Shaping a nanobody to fit a DUF6894 protein

A surface made of helices and an exposed strand poses a mixed chemical problem: a binder must cover nonpolar side chains while finding partners for the charges and backbone groups it takes away from water. Here that surface belongs to a DUF6894 domain-containing protein from Pseudomonadota, and the binder is a nanobody. All structures and outcomes below are computed rather than measured, so real binding may differ.

Target sequence: MPRYFFNVRHRPGPAGLAEDREGDELVDVAAAREHALSEAKAVIARDDRPATIRDWMDCSFEITDGDGQLVLTVPFSDTVQEQDED

Starting nanobody: QWQLVESGGGLVQAGGSLRLSCTASGFTDPIEIMGWYRQTAGNEREWVAFINNRLVADYADSVEGRFTISRDNAKNTVYLQMNSLKPEDTAVYYCAALVDNVGSTYIKLYWGQGTPVTVSS

Folding the sequences together gives this model.
């Protein structure tokens, strides 16, 4: 299976990227997107995270493959769905 | 059926104070984050303040130092104490709830009906 790396973009520029050095083996890019959404959602629940929604909303995953190519960018805000009236 | 019920809005002179309340009911999963957005005519809603279920709060730059958000988890109620109000704080204030529904990939965002606040000069 391909390996994908879930780098976290906090701010523009090299200092604003937290690199994922381990990565995860996933079947395809669609699976990588679902993994990224699940990880972004989990960040809200972490005990040690910064408290601010603004910081979380401004982050994104920059997903690279085993060759270092950027294959997808997933904003953390993509985890949020507005609830329709029932 | 879920509800978010806001109260406390009104008309106040600049320099005055108001306290908004929002009570959540009918949610089957814990509410991770509660907070407030506001909206002026012709503009998108803008974030004001959020507080998580561990009572850690964050504020927009424009209100920090003047507004205080608090939360009573036992009552599922969030409060916004607005002090030193300015005419530019005039908006409709919306309660917001972010809920991590069990088994869902997504976080659900729920809105209240809005409570108008007018700050006269």
């Amino acid at each position: 299976m391909p390996r994908y790396f879930f780098n976290v973009r906090h701010r523009p520029g090299p200092a604003g990227l937290a690199e994922d050095r381990e990565g995860d083996e996933l079947v395809d890019v669609a699976a990588a997107r679902e993994h990224a959404l699940s990880e972004a959602k989990a960040v809200i629940a972490r005990d040690d995270r910064p408290a601010t929604i603004r910081d979380w909303m401004d982050c994104s995953f920059e997903i690279t493959d085993g060759d270092g190519q950027l294959v997808l960018t997933v904003p953390f805000s993509d985890t949020v769905q507005e609830q329709d009236e029932d | 059926q879920w509800q978010l019920v806001e109260s406390g809005g009104g008309l106040v002179q600049a320099g005055g104070s108001l306290r908004l309340s929002c009570t959540a009911s009918g949610f089957t999963d814990p509410i991770e984050i509660m907070g407030w957005y506001r909206q002026t005519a012709g503009n998108e809603r803008e974030w004001v303040a959020f507080i998580n279920n561990r009572l850690v709060a964050d504020y927009a730059d424009s209100v920090e130092g003047r507004f205080t958000i608090s939360r009573d988890n036992a009552k599922n109620t969030v409060y916004l104490q607005m002090n030193s109000l300015k005419p530019e704080d005039t908006a409709v204030y919306y309660c917001a709830a972010l809920v991590d529904n069990v088994g869902s990939t997504y976080i659900k965002l729920y809105w209240g009906q809005g409570t108008p606040v007018t700050v006269s000069s």

Numbering is sequential along each chain, without an antibody scheme. In the starting model, the binder's CDR3 loop pairs with the target strand from Thr79 to Gln83 and reaches the helix bearing Leu37, Lys41 and Ile44. Binder Ile33 and Phe50 rest on target Ile53, and binder Trp47 on target Arg54.

Trial 1 makes the changes V56G/I107T/L109H. Binder Val56 has no steady partner, Ile107 lies against target Lys41 and Ile44, and Leu109 against target Val80 and Glu82. The variant is predicted to bind more weakly. It cannot be placed reliably on the target, and no single change can be blamed.

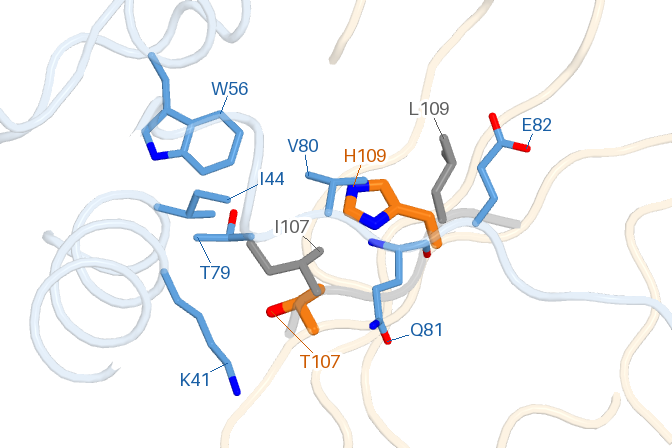
I107T/L109H overlaid on the earlier pose near target Lys41, Ile44 and Val80, with old side chains gray, new ones orange and target residues blue. In every panel, a dashed line is a polar contact in that particular model; the text follows the consensus of the predictions, so the two can differ.

Trial 2 combines S104E/K108Y/L109H. Binder Ser104 hydrogen-bonds through its backbone to target Lys41, while Lys108 grazes target Gln81 and Gln83, the backbone partners of Leu109. The calculation disfavors this set, again without a dependable pose to explain why.

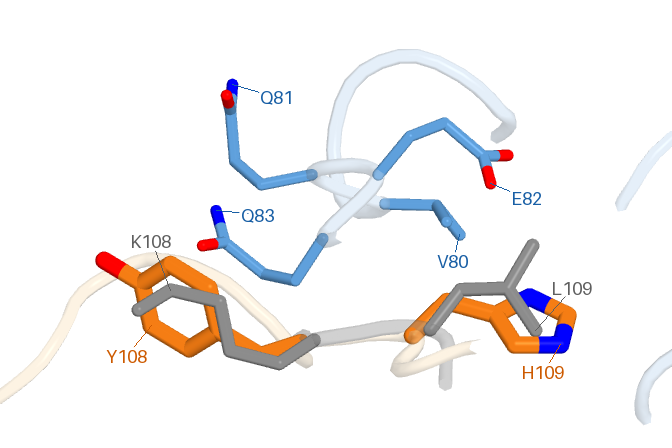
L109H and K108Y beside target Val80 to Gln83.

Trial 3 is D58H in CDR2, where the aspartate only brushes target Arg54. Predicted binding is about the same. Histidine makes an equally marginal contact with target Asp47, and the starting design stays.

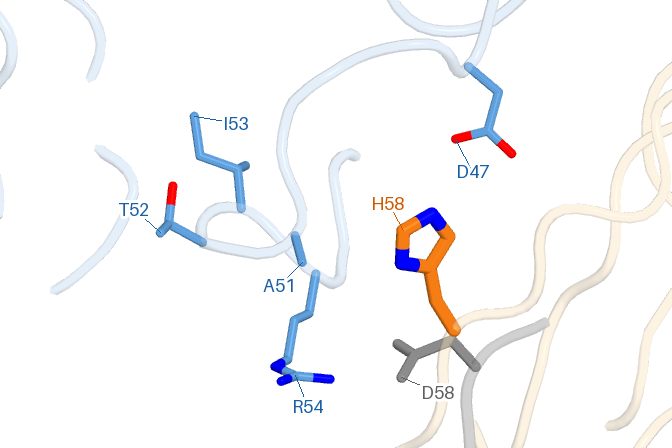
D58H near target Asp47 and Arg54.

Trial 4, S104T, adds a methyl group to the serine whose backbone meets target Lys41. The modelled interaction gets stronger, and the change is kept. The hydrogen bond persists, while binder Thr105 gains contact with target Ser38 and binder Val56 with target Pro50. The branched threonine may steady the loop.

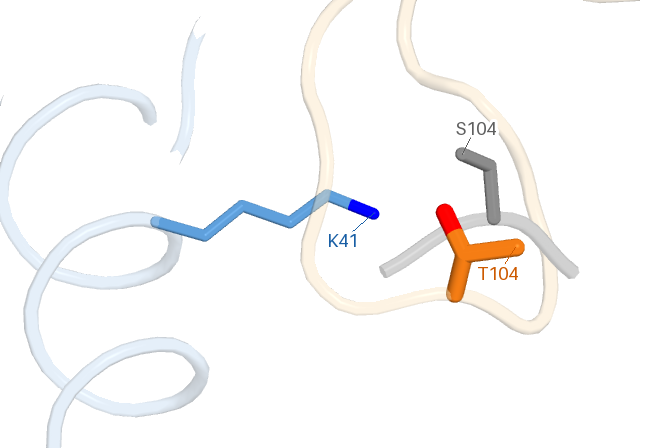
S104T next to target Lys41.

Trial 5, D100Q, replaces the CDR3 aspartate that forms a salt bridge with target Lys41. The result is expected to be a much weaker binder. No trustworthy pose emerges, but glutamine is neutral and longer, so losing the charge pair is a likely cause.

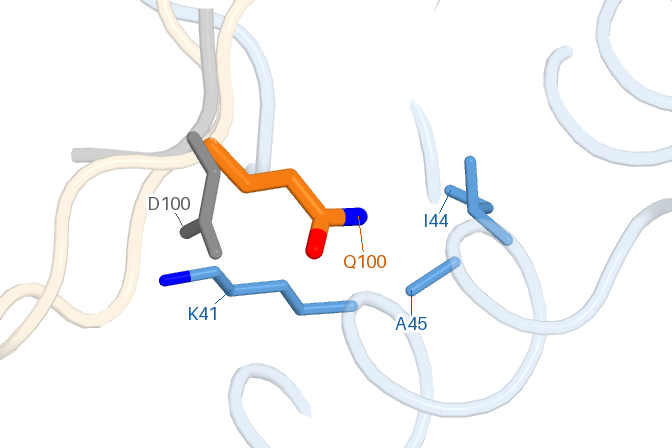
D100Q with target Lys41, Ile44 and Ala45.

Trial 6, L109G, removes the side chain lying against target Val80 and Glu82. The prediction hardly moves, and leucine stays. Glycine preserves the backbone hydrogen bonds to target Gln81 and Gln83, suggesting that this position contributes mainly through its backbone.

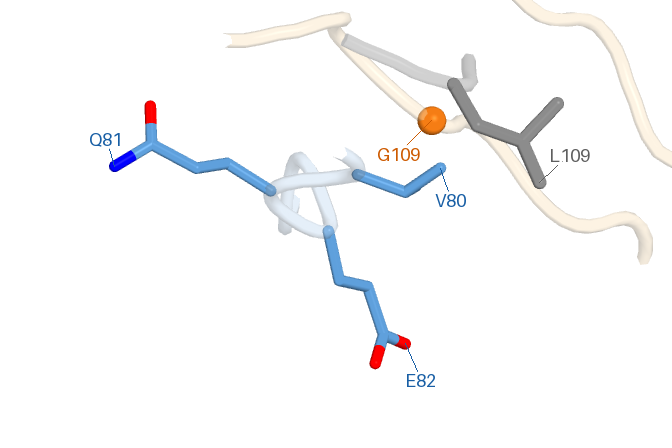
L109G opposite target Val80, Gln81 and Glu82.

Trial 7, Y106I, exchanges a tyrosine that touches target Leu37, Thr79 and Gln81. This variant is predicted to bind far more tightly and becomes the best design so far. Isoleucine still meets Thr79 and Gln81, and its backbone now hydrogen-bonds to target Lys41. Binder Leu98 reaches target Ile53, although binder Thr105 loses a hydrogen bond to Thr79. Isoleucine's preference for an extended backbone may suit this strand-like stretch.

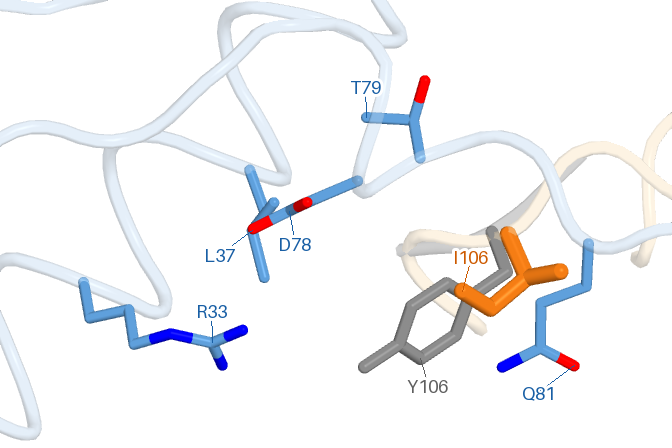
Y106I among target Leu37, Thr79 and Gln81.

Trial 8 introduces T105P where threonine sits against target Leu37 and Ser38. The modelled interaction gets weaker. Proline retains only Leu37, and binder Val56 and Ala57 lose contact with target Arg49. Its ring may constrain the loop awkwardly.

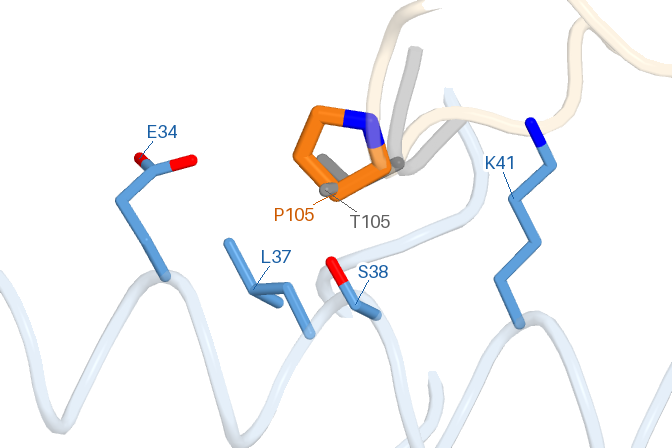
T105P near target Leu37 and Ser38.

Trial 9, I107L, alters a residue that leans on target Lys41 and Ile44 and pairs with the backbone of Thr79 and Gln81. It is disfavored by the calculation. Leucine keeps all those contacts, so they do not explain the result. Farther away, the binder gains contacts with target Ala45 and Asp48 but loses some with Pro50, Ala51 and Glu85.

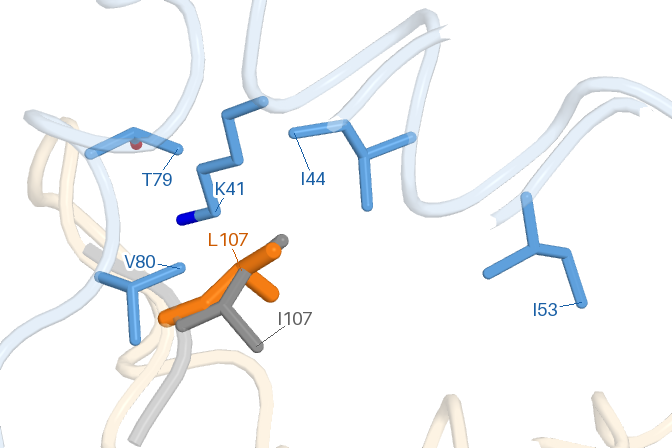
I107L with target Lys41, Ile44 and Val80.

Trial 10 applies E32L/I107L/K108I. Binder Glu32 in CDR1 has no lasting contact, Ile107 sits as before, and Lys108 rests on target Gln83. The calculation favors the combination, and all three changes are carried forward. Leu32 covers target Ala45 and Asp48, Leu107 adds target Val80, and Ile108 only skims the strand. Binder Asn52 also gains a hydrogen bond to Asp48. Removing a negative charge near that aspartate plausibly helps. Since I107L alone is disfavored, the benefit presumably comes from its companions or from the combination.

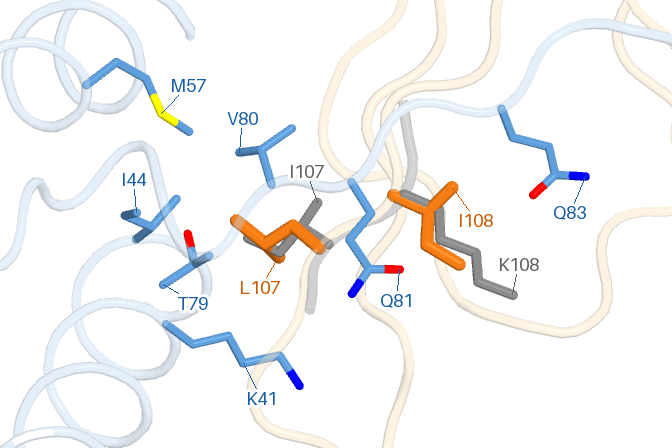
I107L and K108I near target Ile44, Val80 and Gln83.

Trial 11 is L32E/V56G/D58S. Leu32 touches target Ala45 and Asp48, and Val56 touches target Arg49 and Pro50. Binder Asp58 now lies against target Pro50 and Ala51 and forms a salt bridge with target Arg54. Predicted binding is much weaker. The binder shifts: Glu32 keeps only Ala45, Gly56 has no stable partner, and Ser58 lacks the salt bridge. Lost packing and altered charge may both contribute.

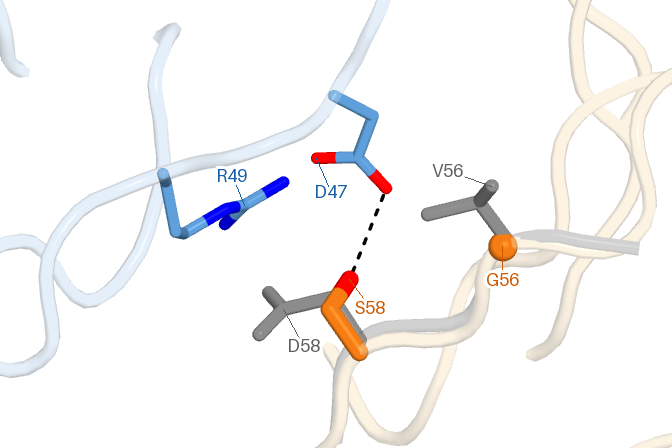
D58S and V56G near target Asp47 and Arg49, with the earlier binder overlaid on the variant's pose.

Trial 12, I33K/V56K/D58E, changes the same two CDR2 residues along with Ile33, which covers target Pro50 and Ile53. The calculation strongly disfavors it. In a displaced pose, Lys33 pairs with target Asp47 and Glu58 with target Arg49, but Lys56 also approaches Arg49 and Glu58 approaches Asp47. The new salt bridges apparently cannot offset like-charge repulsion and lost nonpolar contact.

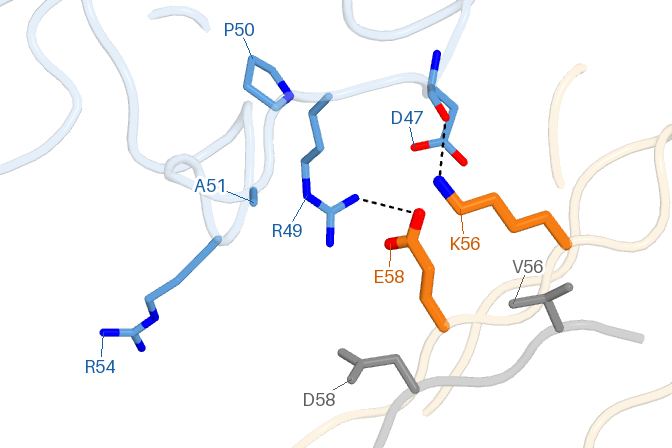
D58E and V56K with target Asp47, Arg49, Pro50 and Arg54.

Trial 13, V102Y, enlarges a CDR3 residue at the fringe of target Lys41. The modelled interaction is essentially unchanged, so valine stays. Tyrosine is just as peripheral, and its ring seems to find little to cover.

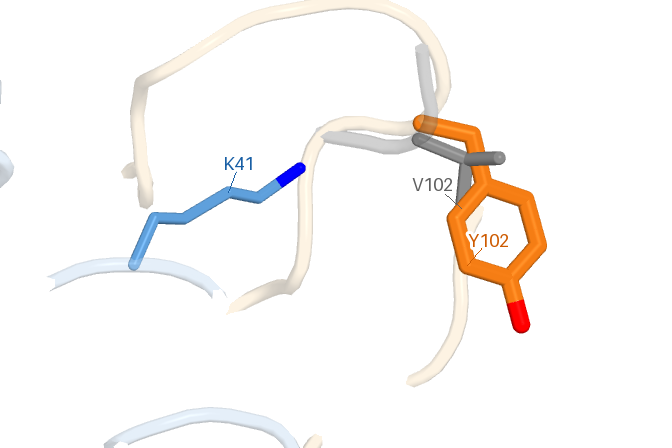
V102Y beside target Lys41.

Trial 14 tests L32E/D58S/T105S. These positions supply, respectively, the packing against target Ala45 and Asp48, the salt bridge to target Arg54, and contact with target Leu37 and Ser38. A far weaker binder is expected. Ser105 keeps Leu37 and gains a backbone hydrogen bond to target Thr79, but the pose moves, the bridge disappears, and binder Ile33 leaves target Pro50 and Ile53. The resemblance to trial 11 casts suspicion on L32E and D58S without separating them.

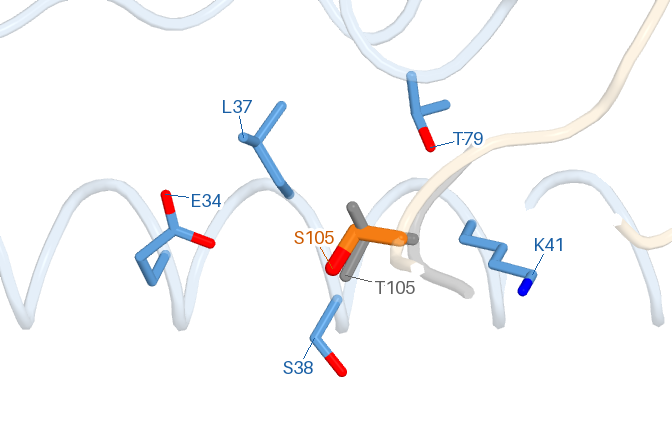
T105S near target Leu37, Ser38 and Thr79.

Trial 15, V102P, returns to the valine that brushes target Lys41. The modelled interaction gets much weaker. Proline makes the same faint contact, while binder Trp47 loses target Pro50 and binder Val56 loses target Arg49. Because tyrosine is tolerated here, proline's restricted backbone is the likelier problem.

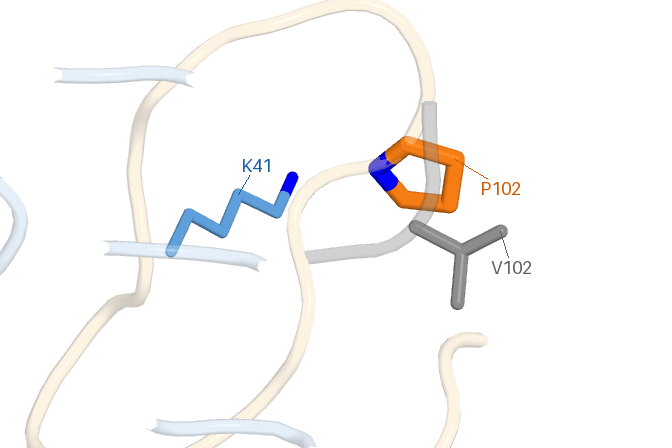
V102P beside target Lys41.

Trial 16 makes D58P/T104V/L109I. Binder Asp58 pairs with target Arg54, while the backbone of Thr104 bonds to target Lys41 and that of Leu109 to target Gln81 and Gln83. The variant is predicted to bind far more weakly. With three changes and an uncertain placement, the cause remains unresolved.

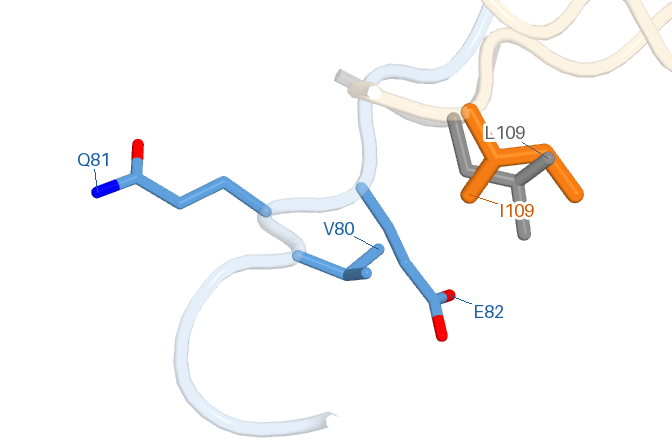
L109I overlaid on the earlier pose near target Val80, Gln81 and Glu82.

The best design overall comes from trial 10. It carries E32L/S104T/Y106I/I107L/K108I, has a confidently modelled interface, and is predicted to bind far more tightly than the start.

Final nanobody: QWQLVESGGGLVQAGGSLRLSCTASGFTDPILIMGWYRQTAGNEREWVAFINNRLVADYADSVEGRFTISRDNAKNTVYLQMNSLKPEDTAVYYCAALVDNVGTTILILYWGQGTPVTVSS

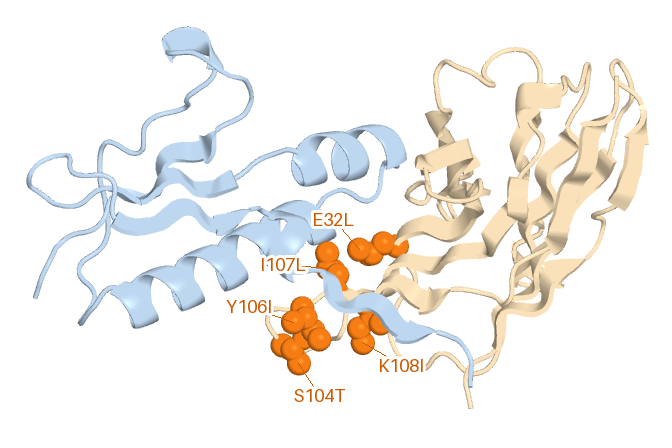
The final complex, with the target pale blue, the binder pale orange and side chains that differ from the start as orange spheres.

For this target, the predictions favor a binder whose backbone at 107, 109 and 111 pairs with the target from Thr79 to Glu85. Leading into that stretch, they favor threonine at 104 and 105, isoleucine over tyrosine at 106, and an aliphatic side chain at 107, where the choice of isoleucine or leucine may depend on context. Target Lys41 is best met by binder Asp100 together with backbone hydrogen bonds.

Around target Ala45 to Arg54, the predictions favor nonpolar residues at binder 32, 33 and 56 and aspartate at 58, although this evidence comes from combined changes, and histidine is tolerated at 58 before the salt bridge forms. They argue against neutralizing Asp100, placing proline at 102 or 105, and bringing like charges close to target Asp47, Asp48 or Arg49.